The binder covers a mixed patch on peptide chain release factor 2 from Pirellulales, where a strand rich in arginine runs alongside two helices that expose leucines and alanines. The design is a 63-residue minibinder that lays two helices of its own across this surface. Every structure and every shift in binding described here comes from computation, and none has been checked by measurement.

Target sequence, possibly one domain of the protein: MPHPAALPIDQLLADCRVDRTRGSGPGGQHRNKTETAIVITHLPSGVRGEASERRSQAENLAQAKFRLRLELALAVRSAEGVGDLLPLGGLPEELSRQRQKVPDPVVSPSPLWRSRVAGERITVSASHDDFPAILAEALDCLSTEDWSAPAAAERLGISTSQLVKLLKQEPRALGLLNREQEAKELRPYR

Starting binder: MSKEEEEKEKEFEKLNKEFDKVFDEYEKYADYEYGSKEANKKKLKELFKQLEEIYEKIKKVRQ

Here is the predicted structure of the unmutated complex.
């Protein structure tokens, strides 16, 4: 199953509930509902995205979708997005080389990831609709590599400094990496 | 305000009203009050696609 933050919207929404929360005021009979908050809840995870600050409900829906994907990227780890790269339990280290002879991993940077990489650098704006999916892939790869930034970066085809730069665009993501650094008594990335 | 800006604002308001109407219909099927579960899923997908199409029109008006 691909990471939910990377699913096409119709597949993601199949597992979501979309709600409107309506503001009320003295003249609140108008159906336009320009102060209506849109809330999208991903039911399997309980993760939510919401927005109410735009001039239109349509814009709030779009923003809520983006925010939902971003929160999913942060909250949900998916080994399927990175493939089966973990050693099988009980295998000796020399058998790890034999595993490399099996078919290529299902996930080995996604086409989306590759489209954003040039010369070991990754480029995506934090406000771009692709950012949550890119972030999810980076975090899933980190999780698979036991939160080793150098190992994850090598696998993703970028430099370690580029991976850190990507995570800094969403400080909570860098916080996840640095939480693991602290647990290992290593210096945080800056 | 120029006539072009005034016409864009009228179109924006028209599109917002269309969005609200389609969303009202979406909510009827989302509450699962009537119909089969599979028919509701298909209708919800169709209605959400309409919401996205209206949003694309709103983006063009605001450019």
């Amino acid at each position: 199953m691909p990471h939910p933050a990377a699913l096409p919207i119709d597949q993601l929404l199949a597992d979501c509930r979309v709600d409107r929360t309506r503001g009320s005021g003295p003249g609140g009979q108008h159906r336009n509902k320009t102060e209506t908050a849109i809330v999208i809840t991903h039911l399997p995870s309980g993760v939510r995205g919401e927005a109410s600050e735009r001039r239109s409900q349509a814009e709030n829906l779009a923003q809520a979708k983006f925010r939902l994907r971003l929160e999913l990227a942060l909250a949900v780890r998916s080994a399927e997005g990175v493939g089966d790269l973990l050693p099988l339990g009980g295998l000796p280290e020399e058998l790890s080389r034999q595993r490399q002879k099996v078919p290529d991993p299902v996930v080995s940077p996604s086409p989306l990831w590759r489209s954003r990489v040039a010369g070991e650098r990754i480029t995506v704006s934090a406000s771009h609709d692709d950012f949550p999916a890119i972030l999810a892939e980076a975090l899933d790869c980190l999780s698979t590599e036991d939160w080793s930034a150098p190992a994850a970066a090598e696998r993703l085809g970028i430099s370690t400094s580029q991976l850190v730069k990507l995570l800094k665009q969403e400080p909570r993501a860098l916080g996840l990496l640095n939480r693991e650094q602290e647990a290992k008594e290593l210096r945080p990335y800056r | 305000m120029s006539k072009e800006e005034e016409e864009k604002e009228k179109e924006f308001e028209k599109l917002n009203k269309e969005f609200d109407k389609v969303f009202d219909e979406y909510e009827k099927y989302a509450d699962y009050e009537y119909g089969s579960k599979e028919a509701n899923k298909k209708k919800l997908k169709e209605l959400f696609k309409q919401l996205e199409e209206i949003y694309e029109k709103i983006k063009k008006v605001r450019q």

The binder's first helix sets F12, F19, F23 and Y26 against the target, while D20, D24 and E27 pair with target arginines. Its second helix contributes F48, L51 and Y55, along with several salt bridges. Each round makes one or two swaps in the template, the best design so far, and is judged against it.

We begin with Y55→M and R62→M in the binder's second helix, and predicted binding falls far below the template's. Y55 lies against target A58, E59 and A62; methionine keeps the alanines but trades E59 for L61. M62 gives up the arginine's salt bridge to E59, and binder K45 and L51 lose contacts too. Either swap could be responsible.

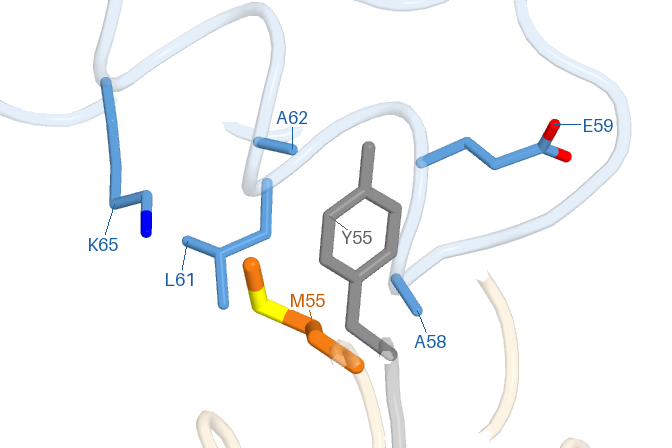
Y55→M beside target A58, E59, L61 and A62, with the old side chain in gray, the new one in orange and target residues in blue. Here and below, any dashes link polar atoms that lie close in one sampled model; a bond that most other predictions lack is treated as absent in the text.

With R62→S alone, modelled binding appears unaffected, and the template stands. The arginine pairs with target E59 but also sits near the like charge of target R55, so serine may remove an attraction and a repulsion together. The bridge from binder D24 to target R22 also goes, at no evident cost. In hindsight, Y55→M looks the likelier culprit in the first round.

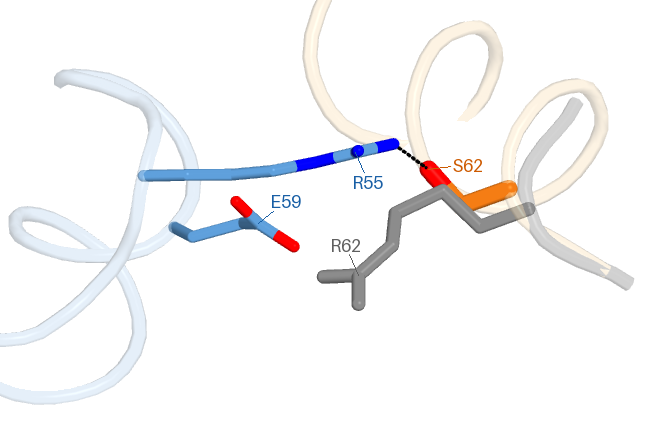
R62→S with target R55 and E59.

Pairing F19→M with R62→K weakens predicted engagement of the target. F19, in the first helix, rests on target Q57, A58 and L61, and methionine loses the leucine, as does binder F48. K62 retains the bridge to target E59, now with target R54 as its like-charged neighbor. Since position 62 tolerates serine, I suspect F19→M, though the pair does not isolate it.

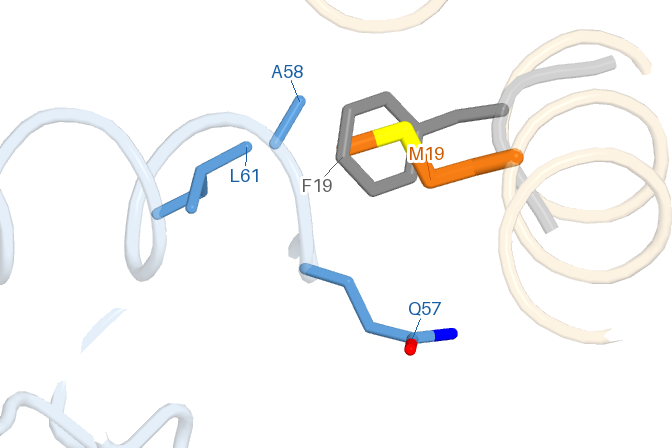
F19→M with target Q57, A58 and L61.

F19→I by itself sends predicted binding sharply down. Isoleucine still touches target Q57 and A58, but both it and binder F48 are out of contact with target L61, and salt bridges from binder D24 and K45 disappear. In this template, the ring's reach to L61 seems to matter.

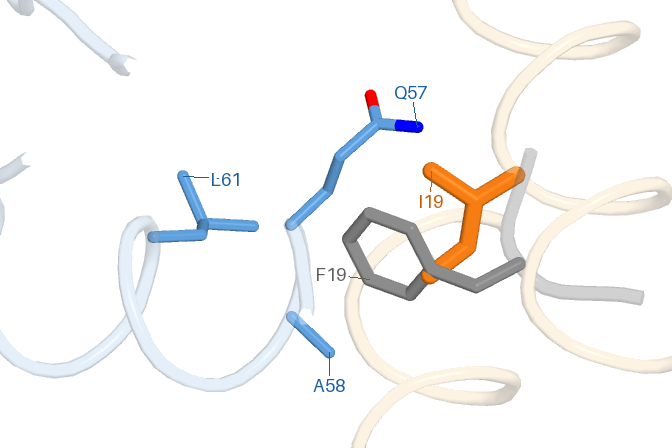
F19→I with target Q57, A58 and L61.

In the presence of F23→L and F48→Y, modelled binding is diminished. F23, in the first helix, spans target V18, R20 and I38, whereas leucine meets only R20. On the second helix, Y48 keeps target L13 and L61, adds I9 and hydrogen-bonds to K65. Those gains may be outweighed by the thinner packing at 23 and the salt bridges lost from binder D20 and D24.

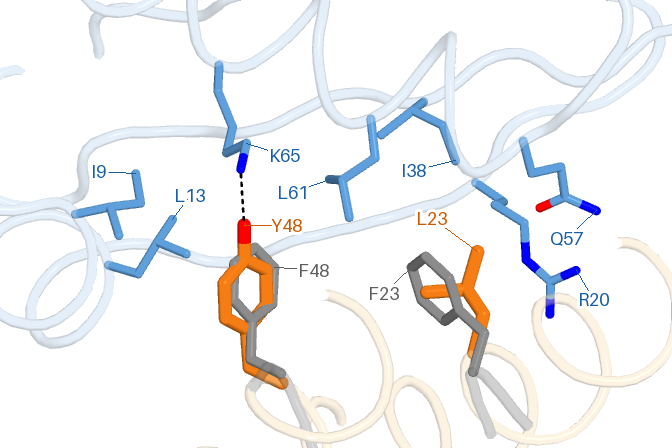
F48→Y and F23→L with target I9, L13, R20, I38, L61 and K65.

The variant carrying F19→L and D24→S is predicted to engage the target far more weakly. It yields no reliable bound model, so there are no new contacts to read. The swaps remove the ring that lies on target L61 and an acid that pairs with target R20 and R22, and their effects cannot be separated.

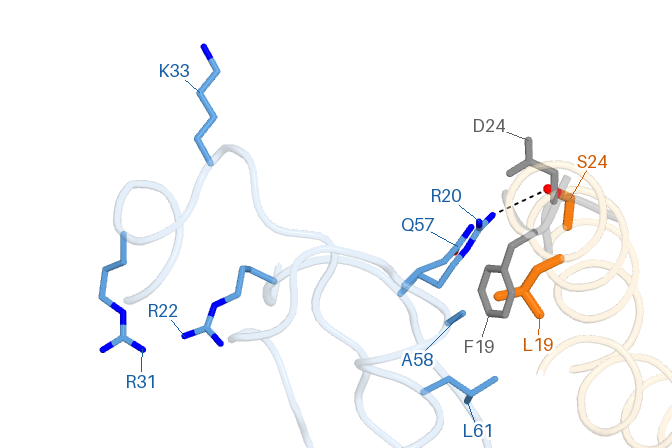
F19→L and D24→S with target R20, R22, Q57, A58 and L61.

Next come K37→M and E56→L in the second helix, and predicted binding goes up. Neither position holds a steady contact with the target before or after, and binder D24 and F48 actually lose touch with target R22 and L61, respectively. The contacts do not explain the gain. Both swaps pass into the template.

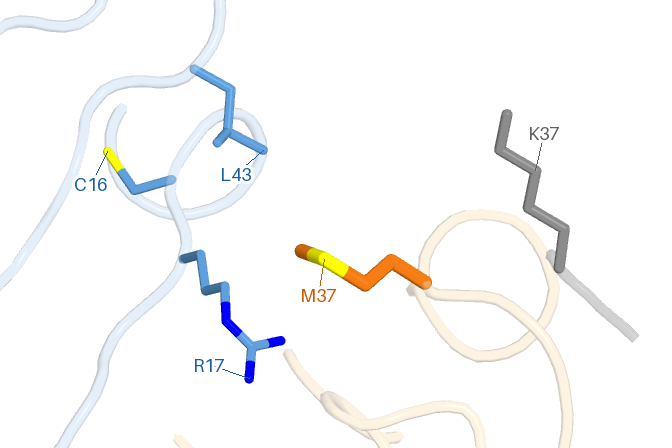
K37→M near target C16, R17 and L43, with the old binder superposed on the new pose.

With F12→T, modelled binding is greatly reduced. F12, in the first helix, leans on the target loop at R55 and S56, and threonine makes no lasting contact there. Binder E9 also loses its bridge to R55, and binder Y26 its hydrogen bond to the backbone of target V18. The cost may lie in this wider loosening more than in the missing ring.

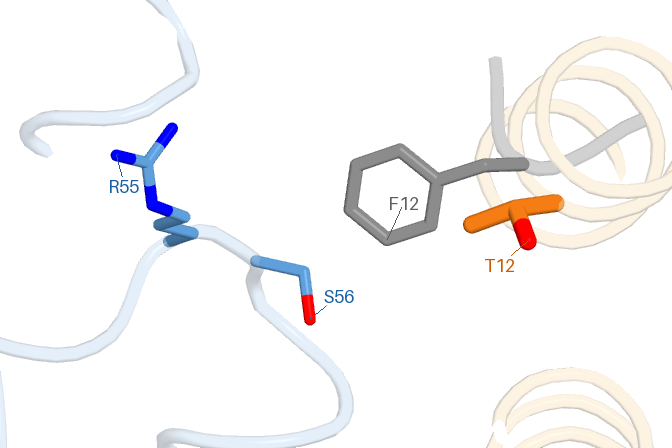
F12→T with target R55 and S56.

Computed engagement wanes with E52→A. In the current template this second-helix glutamate only grazes target K65, and alanine has no stable partner. So faint a contact hardly explains the loss, although an acid near a lysine can attract without forming a close pair.

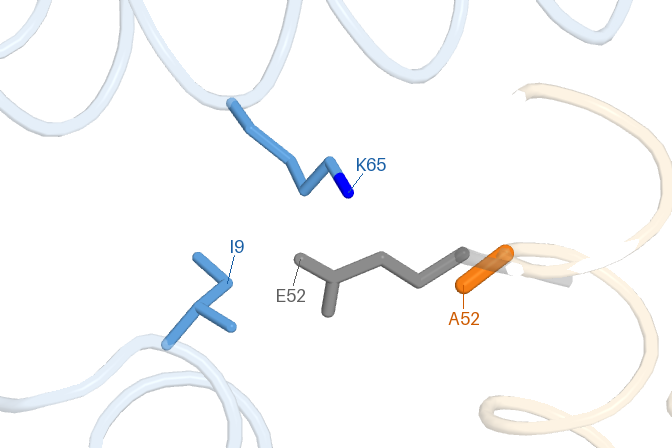
E52→A with target I9 and K65.

F19→Y together with E27→Q takes predicted binding a long way down. Tyrosine keeps target Q57 and A58 but misses L61, as now does binder L51. In the first helix, Q27 exchanges the glutamate's salt bridge to target R20 for a hydrogen bond to target D19. Hydrophobic packing and charge pairing suffer together, so neither swap can be blamed alone.

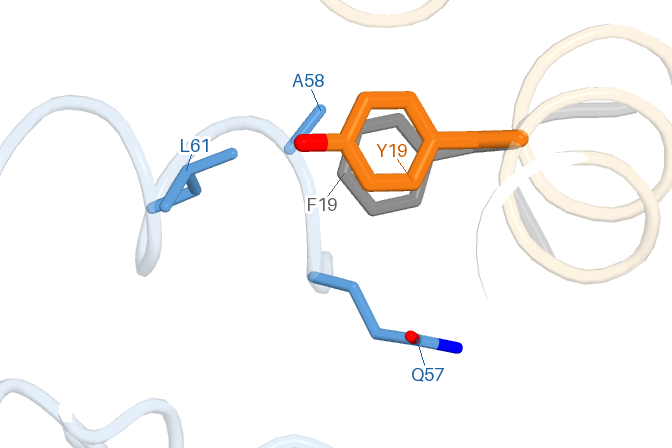
F19→Y with target Q57, A58 and L61.

With F48→L, modelled binding appears enhanced. The phenylalanine by now lies against target L13 and V18, and the leucine in this model touches only L13. Lost contact is no explanation for a gain, but a smaller aliphatic side chain may let the second helix seat more comfortably. L48 is carried forward.

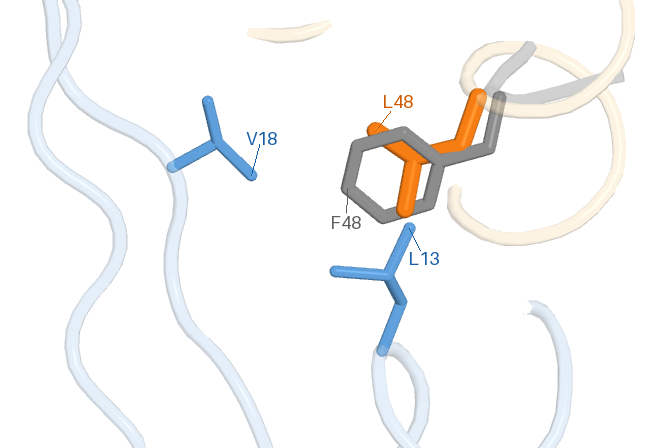
F48→L with target L13 and V18.

Predicted engagement intensifies when Y32→G is combined with K45→L. On the second helix, K45 forms a salt bridge with target D10, while leucine settles onto the nonpolar L13 and A14. Binder M37 also comes to rest on target R17. Position 32, in the binder's loop, makes no steady contact as either residue, though glycine could ease the turn. The new packing is a plausible cause, but credit belongs to the pair, and both join the template.

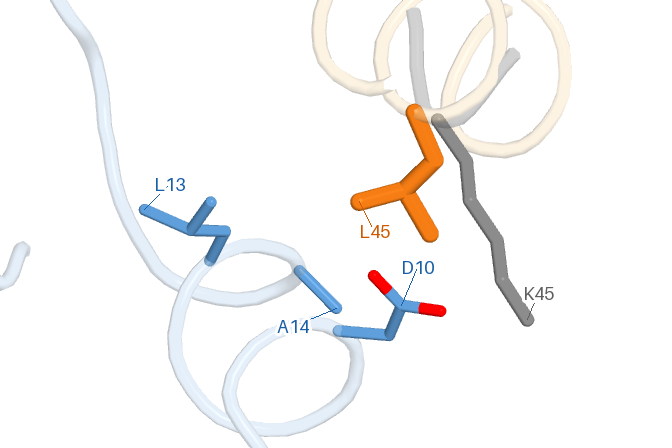
K45→L with target D10, L13 and A14.

D20→S in the first helix leaves predicted binding flat. The aspartate bridges to target R20 and R22 and hydrogen-bonds to Q57; serine offers just a hydrogen bond to R20. Perhaps binder D24 and E27 supply enough negative charge nearby. The template keeps D20.

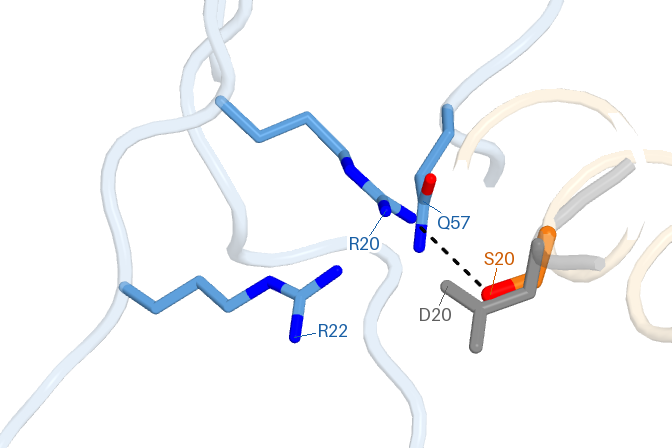
D20→S with target R20, R22 and Q57.

In the presence of F23→N and K41→I, predicted binding is much diminished, and no trustworthy pose emerges. In the template, F23 covers target V18, R20 and I38, and K41, on the second helix, touches target A14. A small polar amide is a poor match for valine and isoleucine, which would fit the earlier loss with leucine at 23, but neither round changes that position alone.

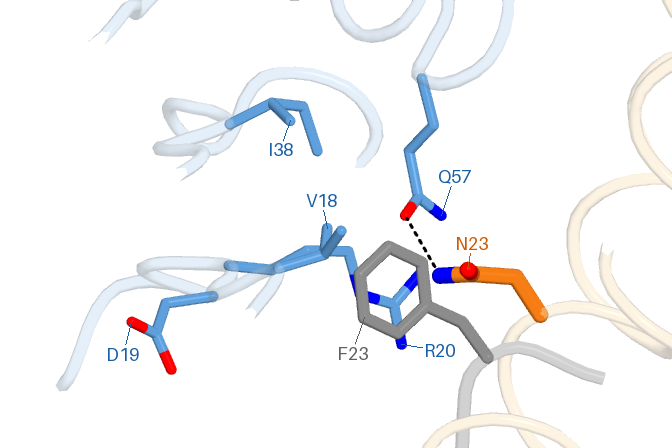
F23→N with target V18, D19, R20, I38 and Q57.

With E9→K and F19→V, computed engagement persists about unchanged, and neither swap is adopted. K9, early in the first helix, forfeits the bridge to target R55, and valine touches only target A58. Binder F23, however, now reaches target L61, and binder I58 picks up target E59. L61 may simply need cover from some side chain, and this template may be more forgiving than those in which the earlier swaps at 19 were made.

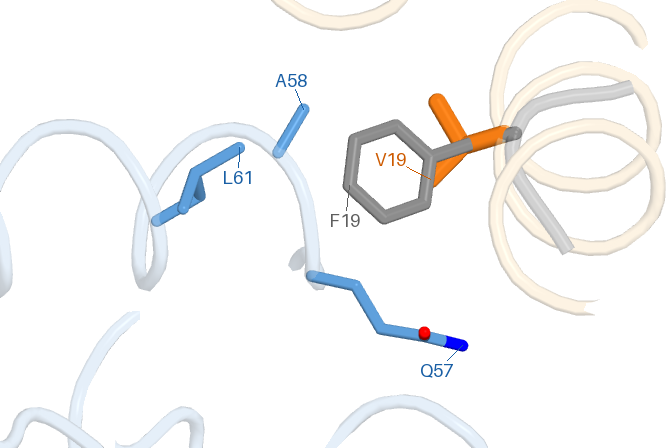
F19→V with target Q57, A58 and L61.

Y26→F on the first helix lowers predicted binding. The ring still sits on target V18, but without the hydroxyl it cannot hydrogen-bond to that residue's backbone. Binder A30 and D31 let go of target R17, and binder D20 of target Q57, while binder K41 gains a hydrogen bond to the backbone of target A14. The hydroxyl probably holds this end of the helix against the target's strand.

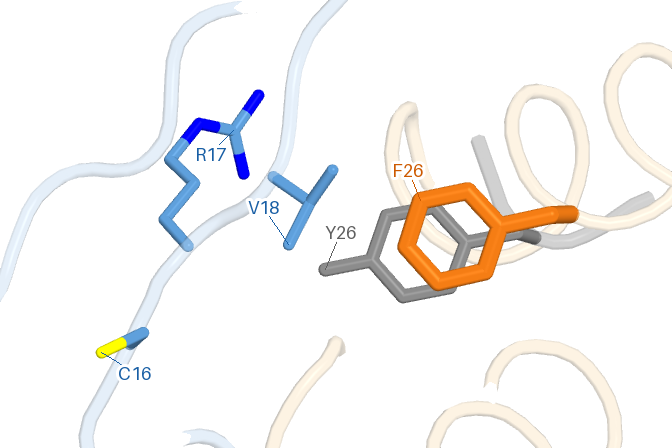
Y26→F with target C16, R17 and V18.

With F12→I, modelled binding appears unaffected, so F12 stays. Like threonine, isoleucine loses the contact with target R55 and S56, but this time the rest of the interface holds. The ring is therefore dispensable here, and the contrast could reflect either isoleucine's greater hydrophobicity or the changed template.

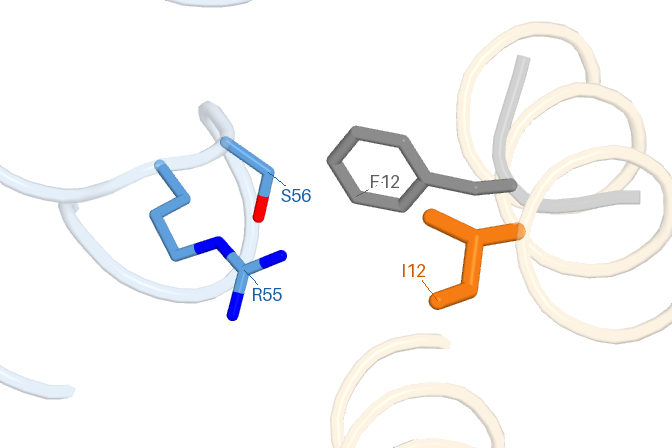
F12→I with target R55 and S56.

The best design overall is the one from round twelve, carrying Y32→G, K37→M, K45→L, F48→L and E56→L. It is predicted to bind far better than the start, with a confidently modelled interface.

Final binder: MSKEEEEKEKEFEKLNKEFDKVFDEYEKYADGEYGSMEANKKKLLELLKQLEEIYLKIKKVRQ

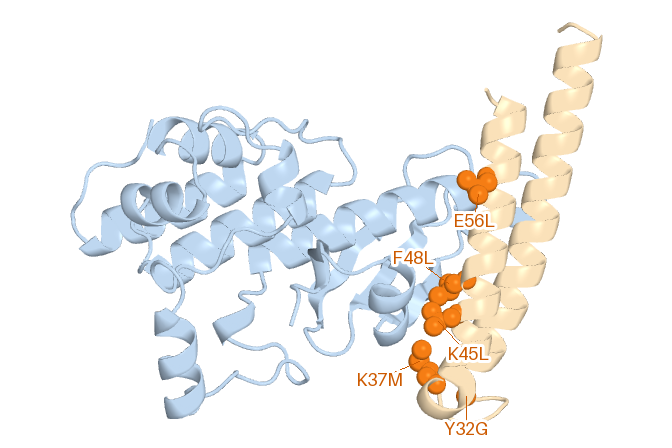
The whole final complex, with the target in pale blue, the binder in pale orange and side chains that differ from the start as orange spheres.

For this target, the predictions favor a hydrophobic core edged with acids. On the binder's first helix, that means phenylalanine at 23 over target V18 and I38, and tyrosine at 26 with its hydroxyl on the V18 backbone. Phenylalanine at 19 is the safest cover for target L61, although valine passes in one pairing where F23 takes over. Position 12 does well with a hydrophobic residue. On the second helix, the models favor leucine at 48 against target L13, and the best design extends that patch with L45 and keeps Y55 over target A58 and A62.

Around the core, the predictions support glutamate at binder 52 near target K65 and some acidic side chains facing target R17 and R20, while the salt bridges from binder 9, 20 and 62 look individually expendable. The changes to avoid, on this computed evidence, are those that uncover target L61, shrink the side chain at 23, put a small polar residue at 12 or remove the hydroxyl at 26.